The surface our binder covers is mostly strand and loop, with a little helix at one edge, and it mixes hydrophobic side chains with charged and polar ones. It belongs to an OmpR/PhoB-type domain-containing protein from Acidobacteriota.

Here is the target: MPKSYSFGDFTIDLDRGCLVRAGEEVKLRPKVYEALKYLIENNNRLVSKEELIRAIWPASFVTDDSLVQCLVEVRRALGDEAQRCIKTVPRRGYMFIAEVNRVSLPRFDETSPVTLLSRSNQRSYRLP

And here is our starting minibinder, 72 residues long: PPRSRAEIIELAREIGEALVEQDDGLSERQKRRYRREYERFLRENEGLSEEELQRAAVRFWREFERRHAAAQ

Modelled complex:
Amino acid sequence: MPKSYSFGDFTIDLDRGCLVRAGEEVKLRPKVYEALKYLIENNNRLVSKEELIRAIWPASFVTDDSLVQCLVEVRRALGDEAQRCIKTVPRRGYMFIAEVNRVSLPRFDETSPVTLLSRSNQRSYRLP
Amino acid sequence: PPRSRAEIIELAREIGEALVEQDDGLSERQKRRYRREYERFLRENEGLSEEELQRAAVRFWREFERRHAAAQ
Repeated sequence: MPKSYSFGDFTIDLDRGCLVRAGEEVKLRPKVYEALKYLIENNNRLVSKEELIRAIWPASFVTDDSLVQCLVEVRRALGDEAQRCIKTVPRRGYMFIAEVNRVSLPRFDETSPVTLLSRSNQRSYRLP
Repeated sequence: PPRSRAEIIELAREIGEALVEQDDGLSERQKRRYRREYERFLRENEGLSEEELQRAAVRFWREFERRHAAAQ
């Protein structure tokens, strides 16, 4: 599982649930953070207004105005990079188009103790 | 509802236009060049699935931007 996404000068820290620019946290309302995260996770794919509303407010009925306000706030948080990151496709939706780097830590068990134990077990059990 | 092939191509055309119109780094001449090349791209890729075509359109945009805007 990724620990963060990076693009340009920004990082989304998934453990803390925040956006960081050049080492400084950029404050986002929770729904604004969720909108940005969803777009990043679906980068290079058109995300309709309906899909985005459903993802951010799954148990609520909200108007398009709520989504538009979230995206205004996302663009303000991205500042001078907003146009390079999020494109509006008129009457269709939104697309995150910046290059996204997904940073994960290897899981502990991917450098397998089973492999080491198997060699150890072979040494222990070698009876010709 | 599922989109027809014609609707998929039209959406890809709308995506390409949105990408070029929102780019402040391209001149109008470069935008016209992009549009001509993008129409060729659409013809050459009209058989792709909807998601594949959308992702290819962004790659096309990124490559065009790299070649023409950064070289200015």

Every structure and every shift in binding you will hear about is a computed prediction, with no measurement to confirm it. Each mutant is compared with the parent sequence, meaning the best design up to that point.

We begin in the binder's third helix, where histidine in place of Arg62 ranks far better. The starting design has no reliable placement on the target, whereas this mutant settles, with His62 hydrogen-bonded to the backbone of the target's Ile97. A compact polar ring may fit here more readily than a long, charged arginine. This becomes the parent sequence.

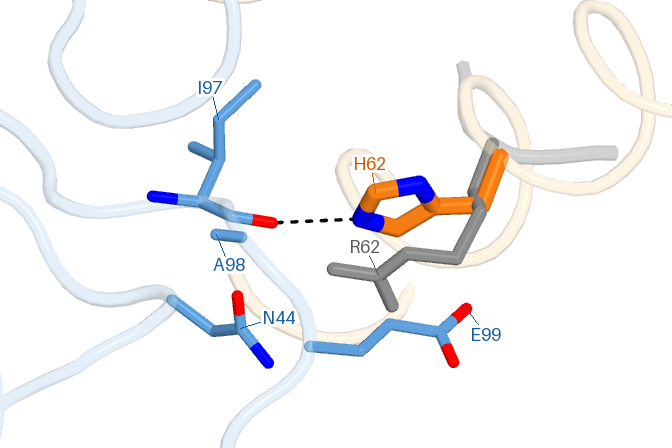
Histidine (orange) in place of Arg62 (gray), with the target's Asn44, Ile97, Ala98 and Glu99 in blue. The close-ups each come from a single predicted structure, whose polar contacts are dashed; the text counts only contacts that most of the models share.

In the first helix, methionine in place of Leu19 ranks far worse. Leucine rests against the target's Lys87 and Ile97, and with methionine the binder loses its defined position. Both are hydrophobic, so leucine's branched shape probably matters.

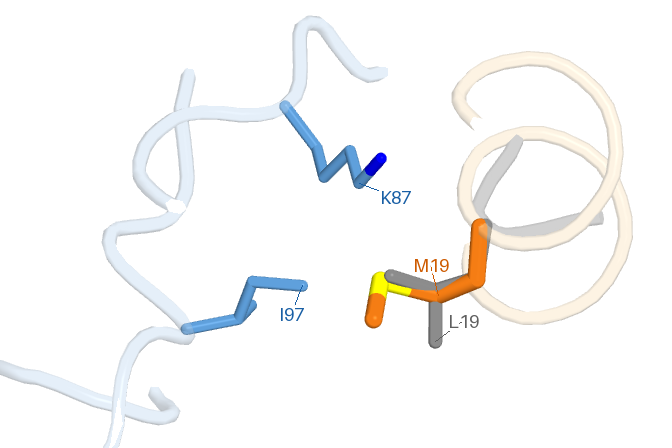
Methionine in place of Leu19, overlaid on the earlier pose beside the target's Lys87 and Ile97.

Aspartate in place of Ala18, together with lysine in place of Arg66, also ranks far worse. Ala18 sits against the target's Val89, while Arg66, in the third helix, has no lasting partner. The mutant cannot be placed with confidence. I suspect the charge pressed against valine, but the substitutions are not separated.

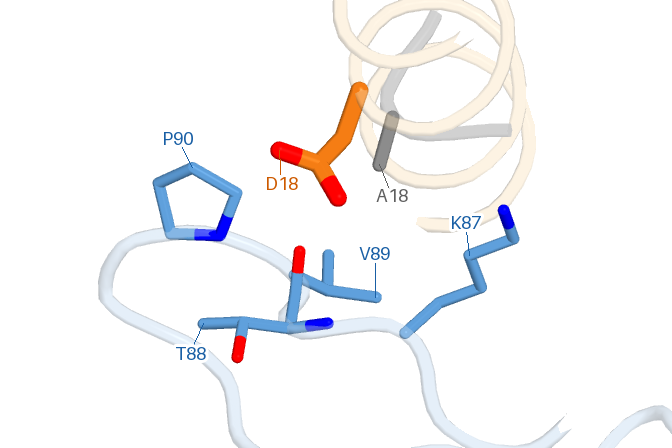
Aspartate in place of Ala18, overlaid on the earlier pose near the target's Val89 and Pro90.

With glutamine in place of Arg55, in the third helix, the design ranks far worse. Either side chain only grazes the target's Asn44, so the contacts leave this drop unexplained.

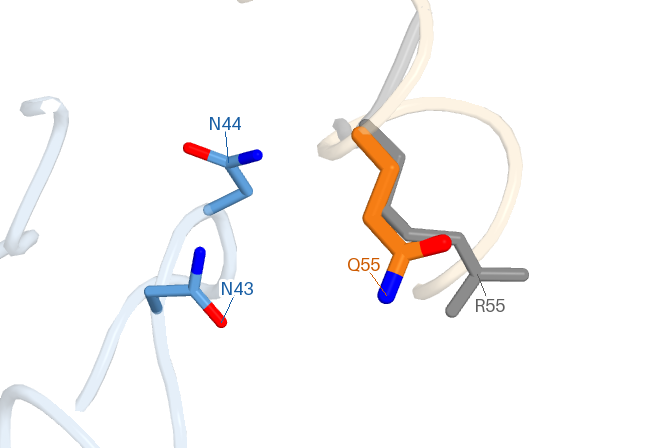
Glutamine in place of Arg55, near the target's Asn43 and Asn44.

Now take histidine in place of Leu19 with isoleucine in place of Val58. The pair ranks far worse. Leu19 and Val58 meet the target's Ile97 from different helices, and Val58 also touches the target's Asn44. No dependable pose survives, perhaps because that shared hydrophobic packing is disturbed, though either substitution could be responsible.

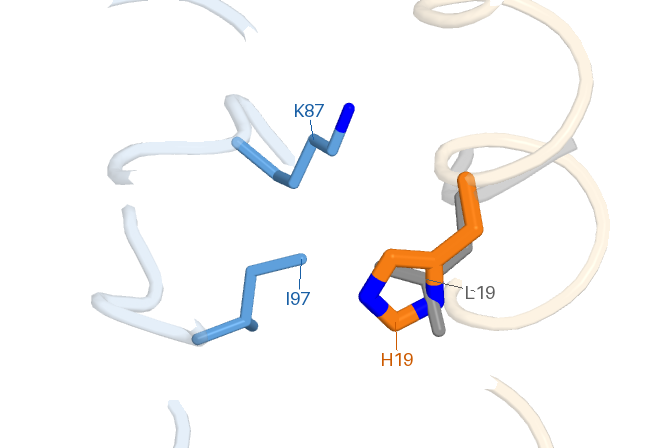
Histidine in place of Leu19, overlaid on the earlier pose by the target's Lys87 and Ile97.

In the loop after the first helix, tyrosine in place of Gln22 ranks better. Glutamine lies against the target's Lys87 and hydrogen-bonds to its Gln83 and the backbone of its Thr88. Tyrosine merely brushes Gln83. Meanwhile, the binder's Leu19 trades its packing on Lys87 for a hydrogen bond from its own backbone to that residue, so the benefit may come from reseating the helix end. We carry tyrosine forward.

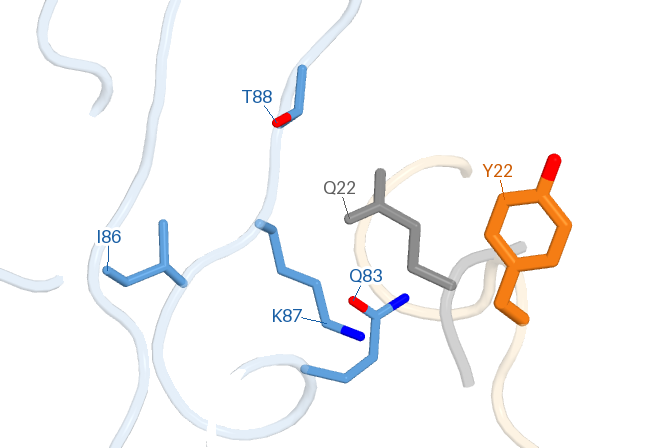
Tyrosine in place of Gln22, with the target's Gln83, Lys87 and Thr88.

Next door, serine in place of Asp23 ranks worse. Aspartate has no persistent contact with the target, and serine gains only a faint one with the target's Gln83. The interface offers no clear explanation.

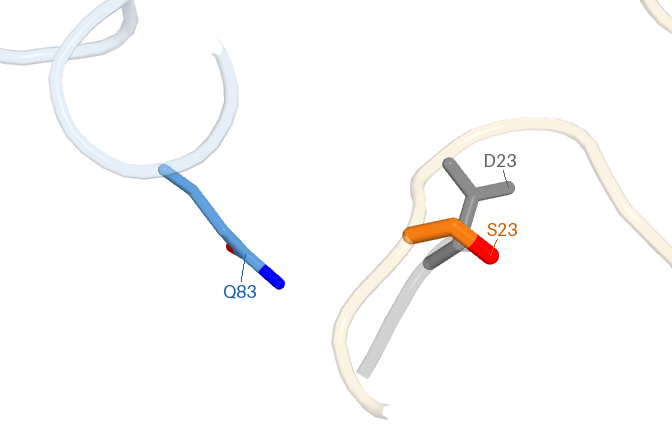
Serine in place of Asp23, near the target's Gln83.

Back in the first helix, the mutant with leucine in place of Ile15 ranks worse. Isoleucine spans the target's Val89 and Met95, but leucine keeps only Met95. The binder's Gln54 also shifts from the target's Arg45 to Met95, and the binder's Arg66 loses a salt bridge to the target's Glu99. Moving one branch of a side chain seems enough to alter the fit more widely.

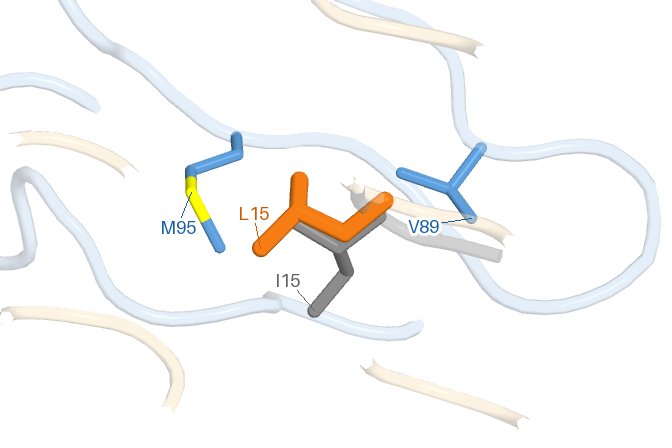
Leucine in place of Ile15, against the target's Val89 and Met95.

Isoleucine in place of Glu51 and tyrosine in place of Trp61, both in the third helix, together rank better. Position 51 leans on the target's Arg45 before and after. Tryptophan skims the target's Ile97, tyrosine skims both Ile97 and Lys87, and the binder's His62 now packs against Ile97. The smaller ring may let the helix nestle in, but this mutant alone cannot assign credit. Both substitutions enter the parent sequence.

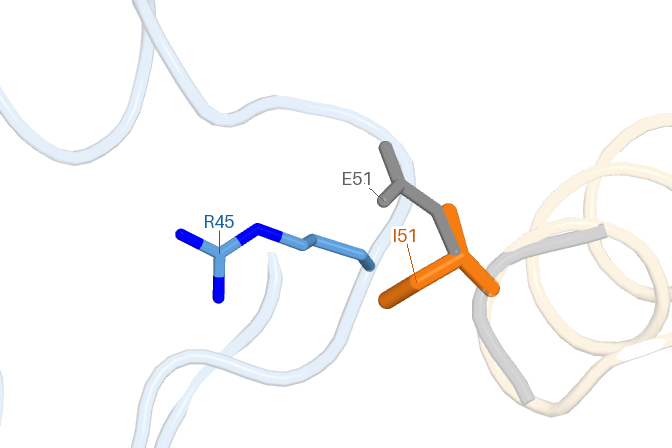
Isoleucine in place of Glu51, beside the target's Arg45.

Aspartate in place of Glu14, in the first helix, ranks about the same. Both acids form a salt bridge with the target's Arg92, which suggests some freedom in side-chain length. Glutamate stays.

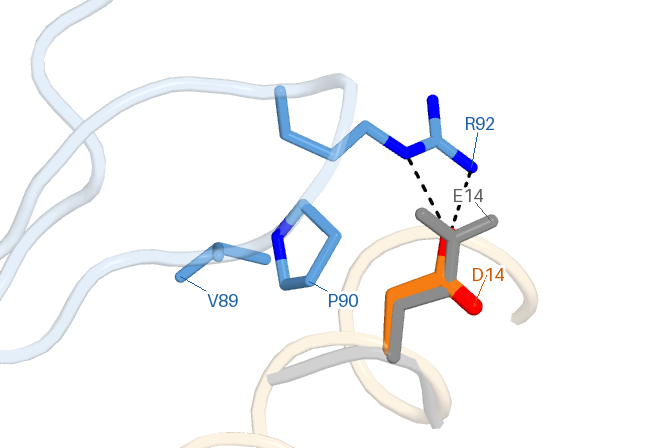
Aspartate in place of Glu14, with the target's Val89, Pro90 and Arg92.

Combine isoleucine in place of Leu19 with asparagine in place of His62, and the mutant ranks worse. Isoleucine preserves leucine's contacts with the target's Lys87 and Ile97. Asparagine loses the hydrogen bond to Ile97 and hardly reaches it. The binder's Tyr61 gains packing there, while its Tyr22 slips off the target's Gln83. Asparagine may be too short, although isoleucine could share the blame.

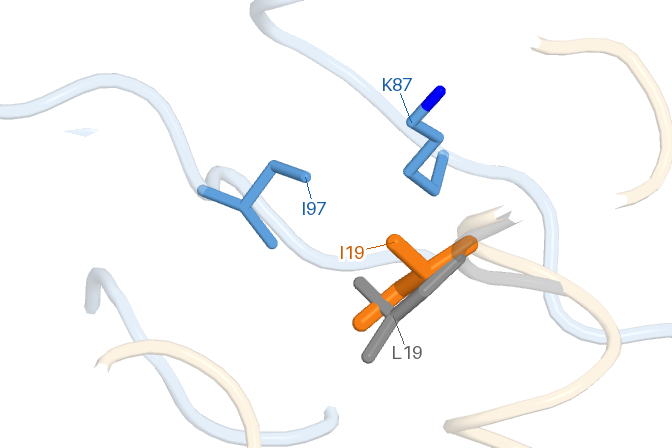
Isoleucine in place of Leu19, by the target's Lys87 and Ile97.

Leucine in place of Val58 ranks worse. It keeps valine's contacts with the target's Asn44 and Ile97 and adds Met95, and the backbone of the binder's Glu21 gains a hydrogen bond to the target's Lys87. Yet the binder's His62 stops packing on Ile97. The extra bulk probably nudges the helix, so additional contacts need not mean a better fit.

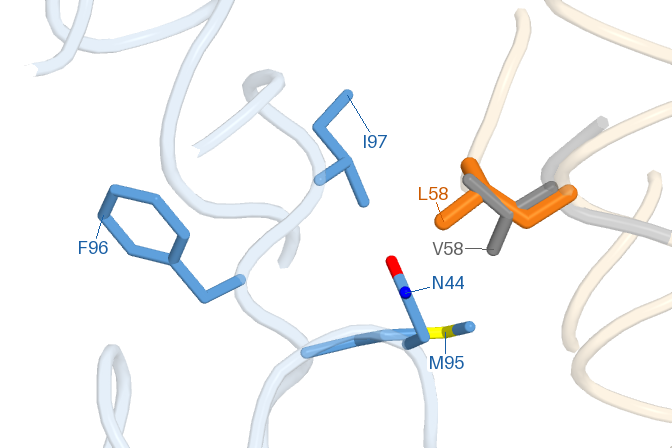
Leucine in place of Val58, among the target's Asn44, Met95, Phe96 and Ile97.

The mutant carrying methionine in place of Leu11 and phenylalanine in place of His62 ranks far worse. In the first helix, leucine touches the target's Leu46 and Arg92, while methionine retains only Arg92. Phenylalanine still lies against the target's Ile97, but its ring cannot hydrogen-bond to the backbone. Either loss could matter, and a new salt bridge from the binder's Glu7 to Arg92 does not make up the difference.

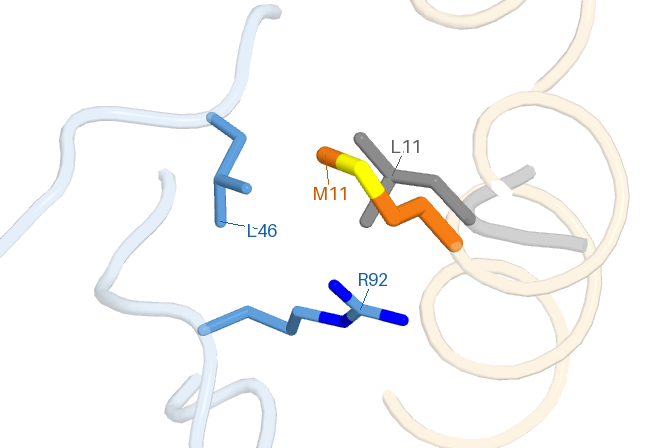
Methionine in place of Leu11, near the target's Leu46 and Arg92.

Methionine in place of Ala18 ranks worse. Contact moves from the target's Val89 to its Lys87, and the binder loses both Leu19's hydrogen bond to Lys87 and Tyr22's packing on the target's Gln83. The binder's Arg55 gains a backbone hydrogen bond with the target's Asn44 but approaches its like-charged Arg45. I infer that position 18 has little room to spare.

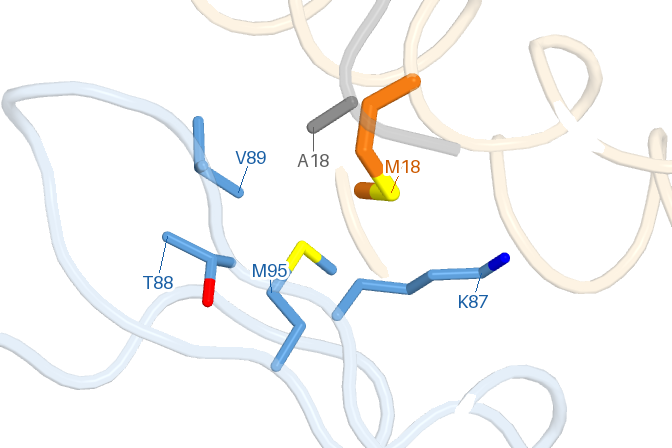
Methionine in place of Ala18, with the target's Lys87, Val89 and Met95.

With phenylalanine in place of Tyr22, the ranking is essentially unchanged. Both rings now rest on the target's Gln83, so the hydroxyl appears dispensable. The parent sequence keeps tyrosine.

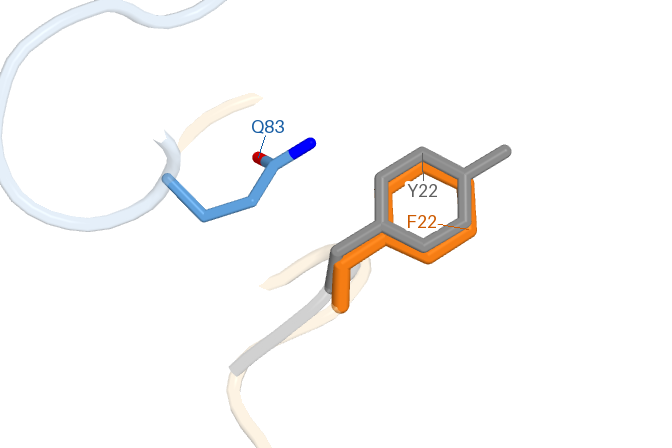
Phenylalanine in place of Tyr22, against the target's Gln83.

Proline in place of Ser49, paired with glutamine in place of His62, ranks about level. Position 49, in a loop, makes no sustained target contact either way. Glutamine gives up packing on the target's Ile97 but keeps the hydrogen bond to its backbone, which hints that the bond is what counts. Neither substitution is retained.

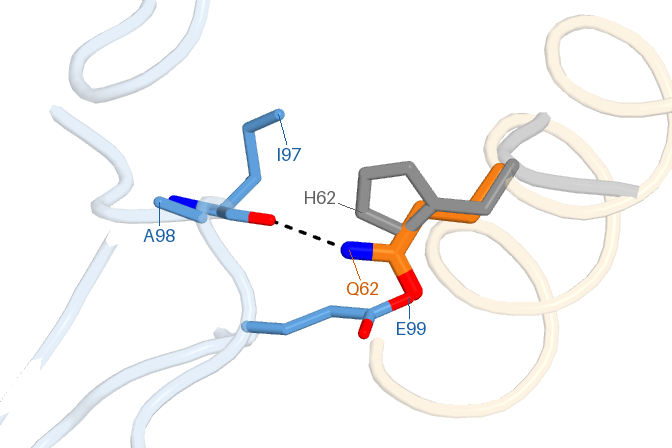
Glutamine in place of His62, beside the target's Ile97, Ala98 and Glu99.

Glutamate in place of Ile51, a reversion, ranks much the same. It packs on the target's Arg45 as isoleucine does and adds a salt bridge, to no evident advantage. That points to Tyr61 as the likely source of the earlier paired gain. Isoleucine remains.

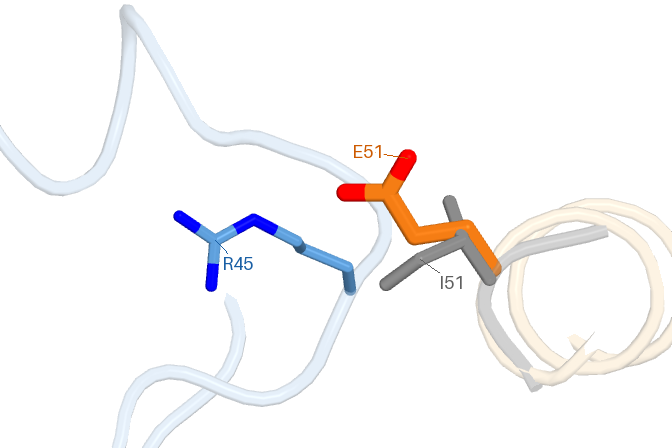
Glutamate in place of Ile51, beside the target's Arg45.

Our best design overall therefore carries Tyr22, Ile51, Tyr61 and His62. It ranks far better than the start and has a confidently predicted interface.

Its sequence is: PPRSRAEIIELAREIGEALVEYDDGLSERQKRRYRREYERFLRENEGLSEIELQRAAVRFYHEFERRHAAAQ

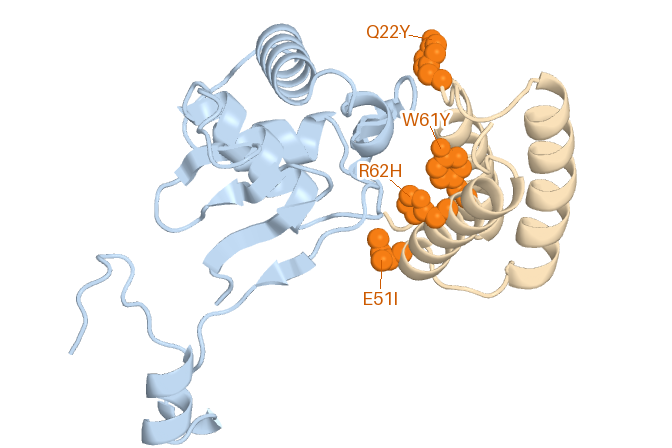
The final complex, with the target pale blue, the binder pale orange and the side chains that differ from the start as orange spheres.

So what does this target want? The predictions favor closely fitted hydrophobic side chains on the binder's first helix: Leu11 against the target's Leu46 and Arg92, Ile15 across Val89 and Met95, a small Ala18 against Val89, and Leu19 on Ile97. An acid of either length at binder position 14 pairs with the target's Arg92, and an aromatic ring at 22 rests on its Gln83.

On the third helix, they favor a compact Val58 against the target's Asn44 and Ile97, probably tyrosine over tryptophan at 61, and a side chain at 62 that can hydrogen-bond to the Ile97 backbone, such as histidine or glutamine. The binder's Gln54 meets the target's Arg45 and Leu46 backbone, while position 51 accepts isoleucine or glutamate. Arg55 and Asp23 are worth keeping, for reasons their contacts do not reveal.

What the predictions discourage is extra bulk at binder positions 18 and 58, arginine at 62, and casual swaps at 15 and 19, where even a similar hydrophobic side chain can weaken the modelled binding.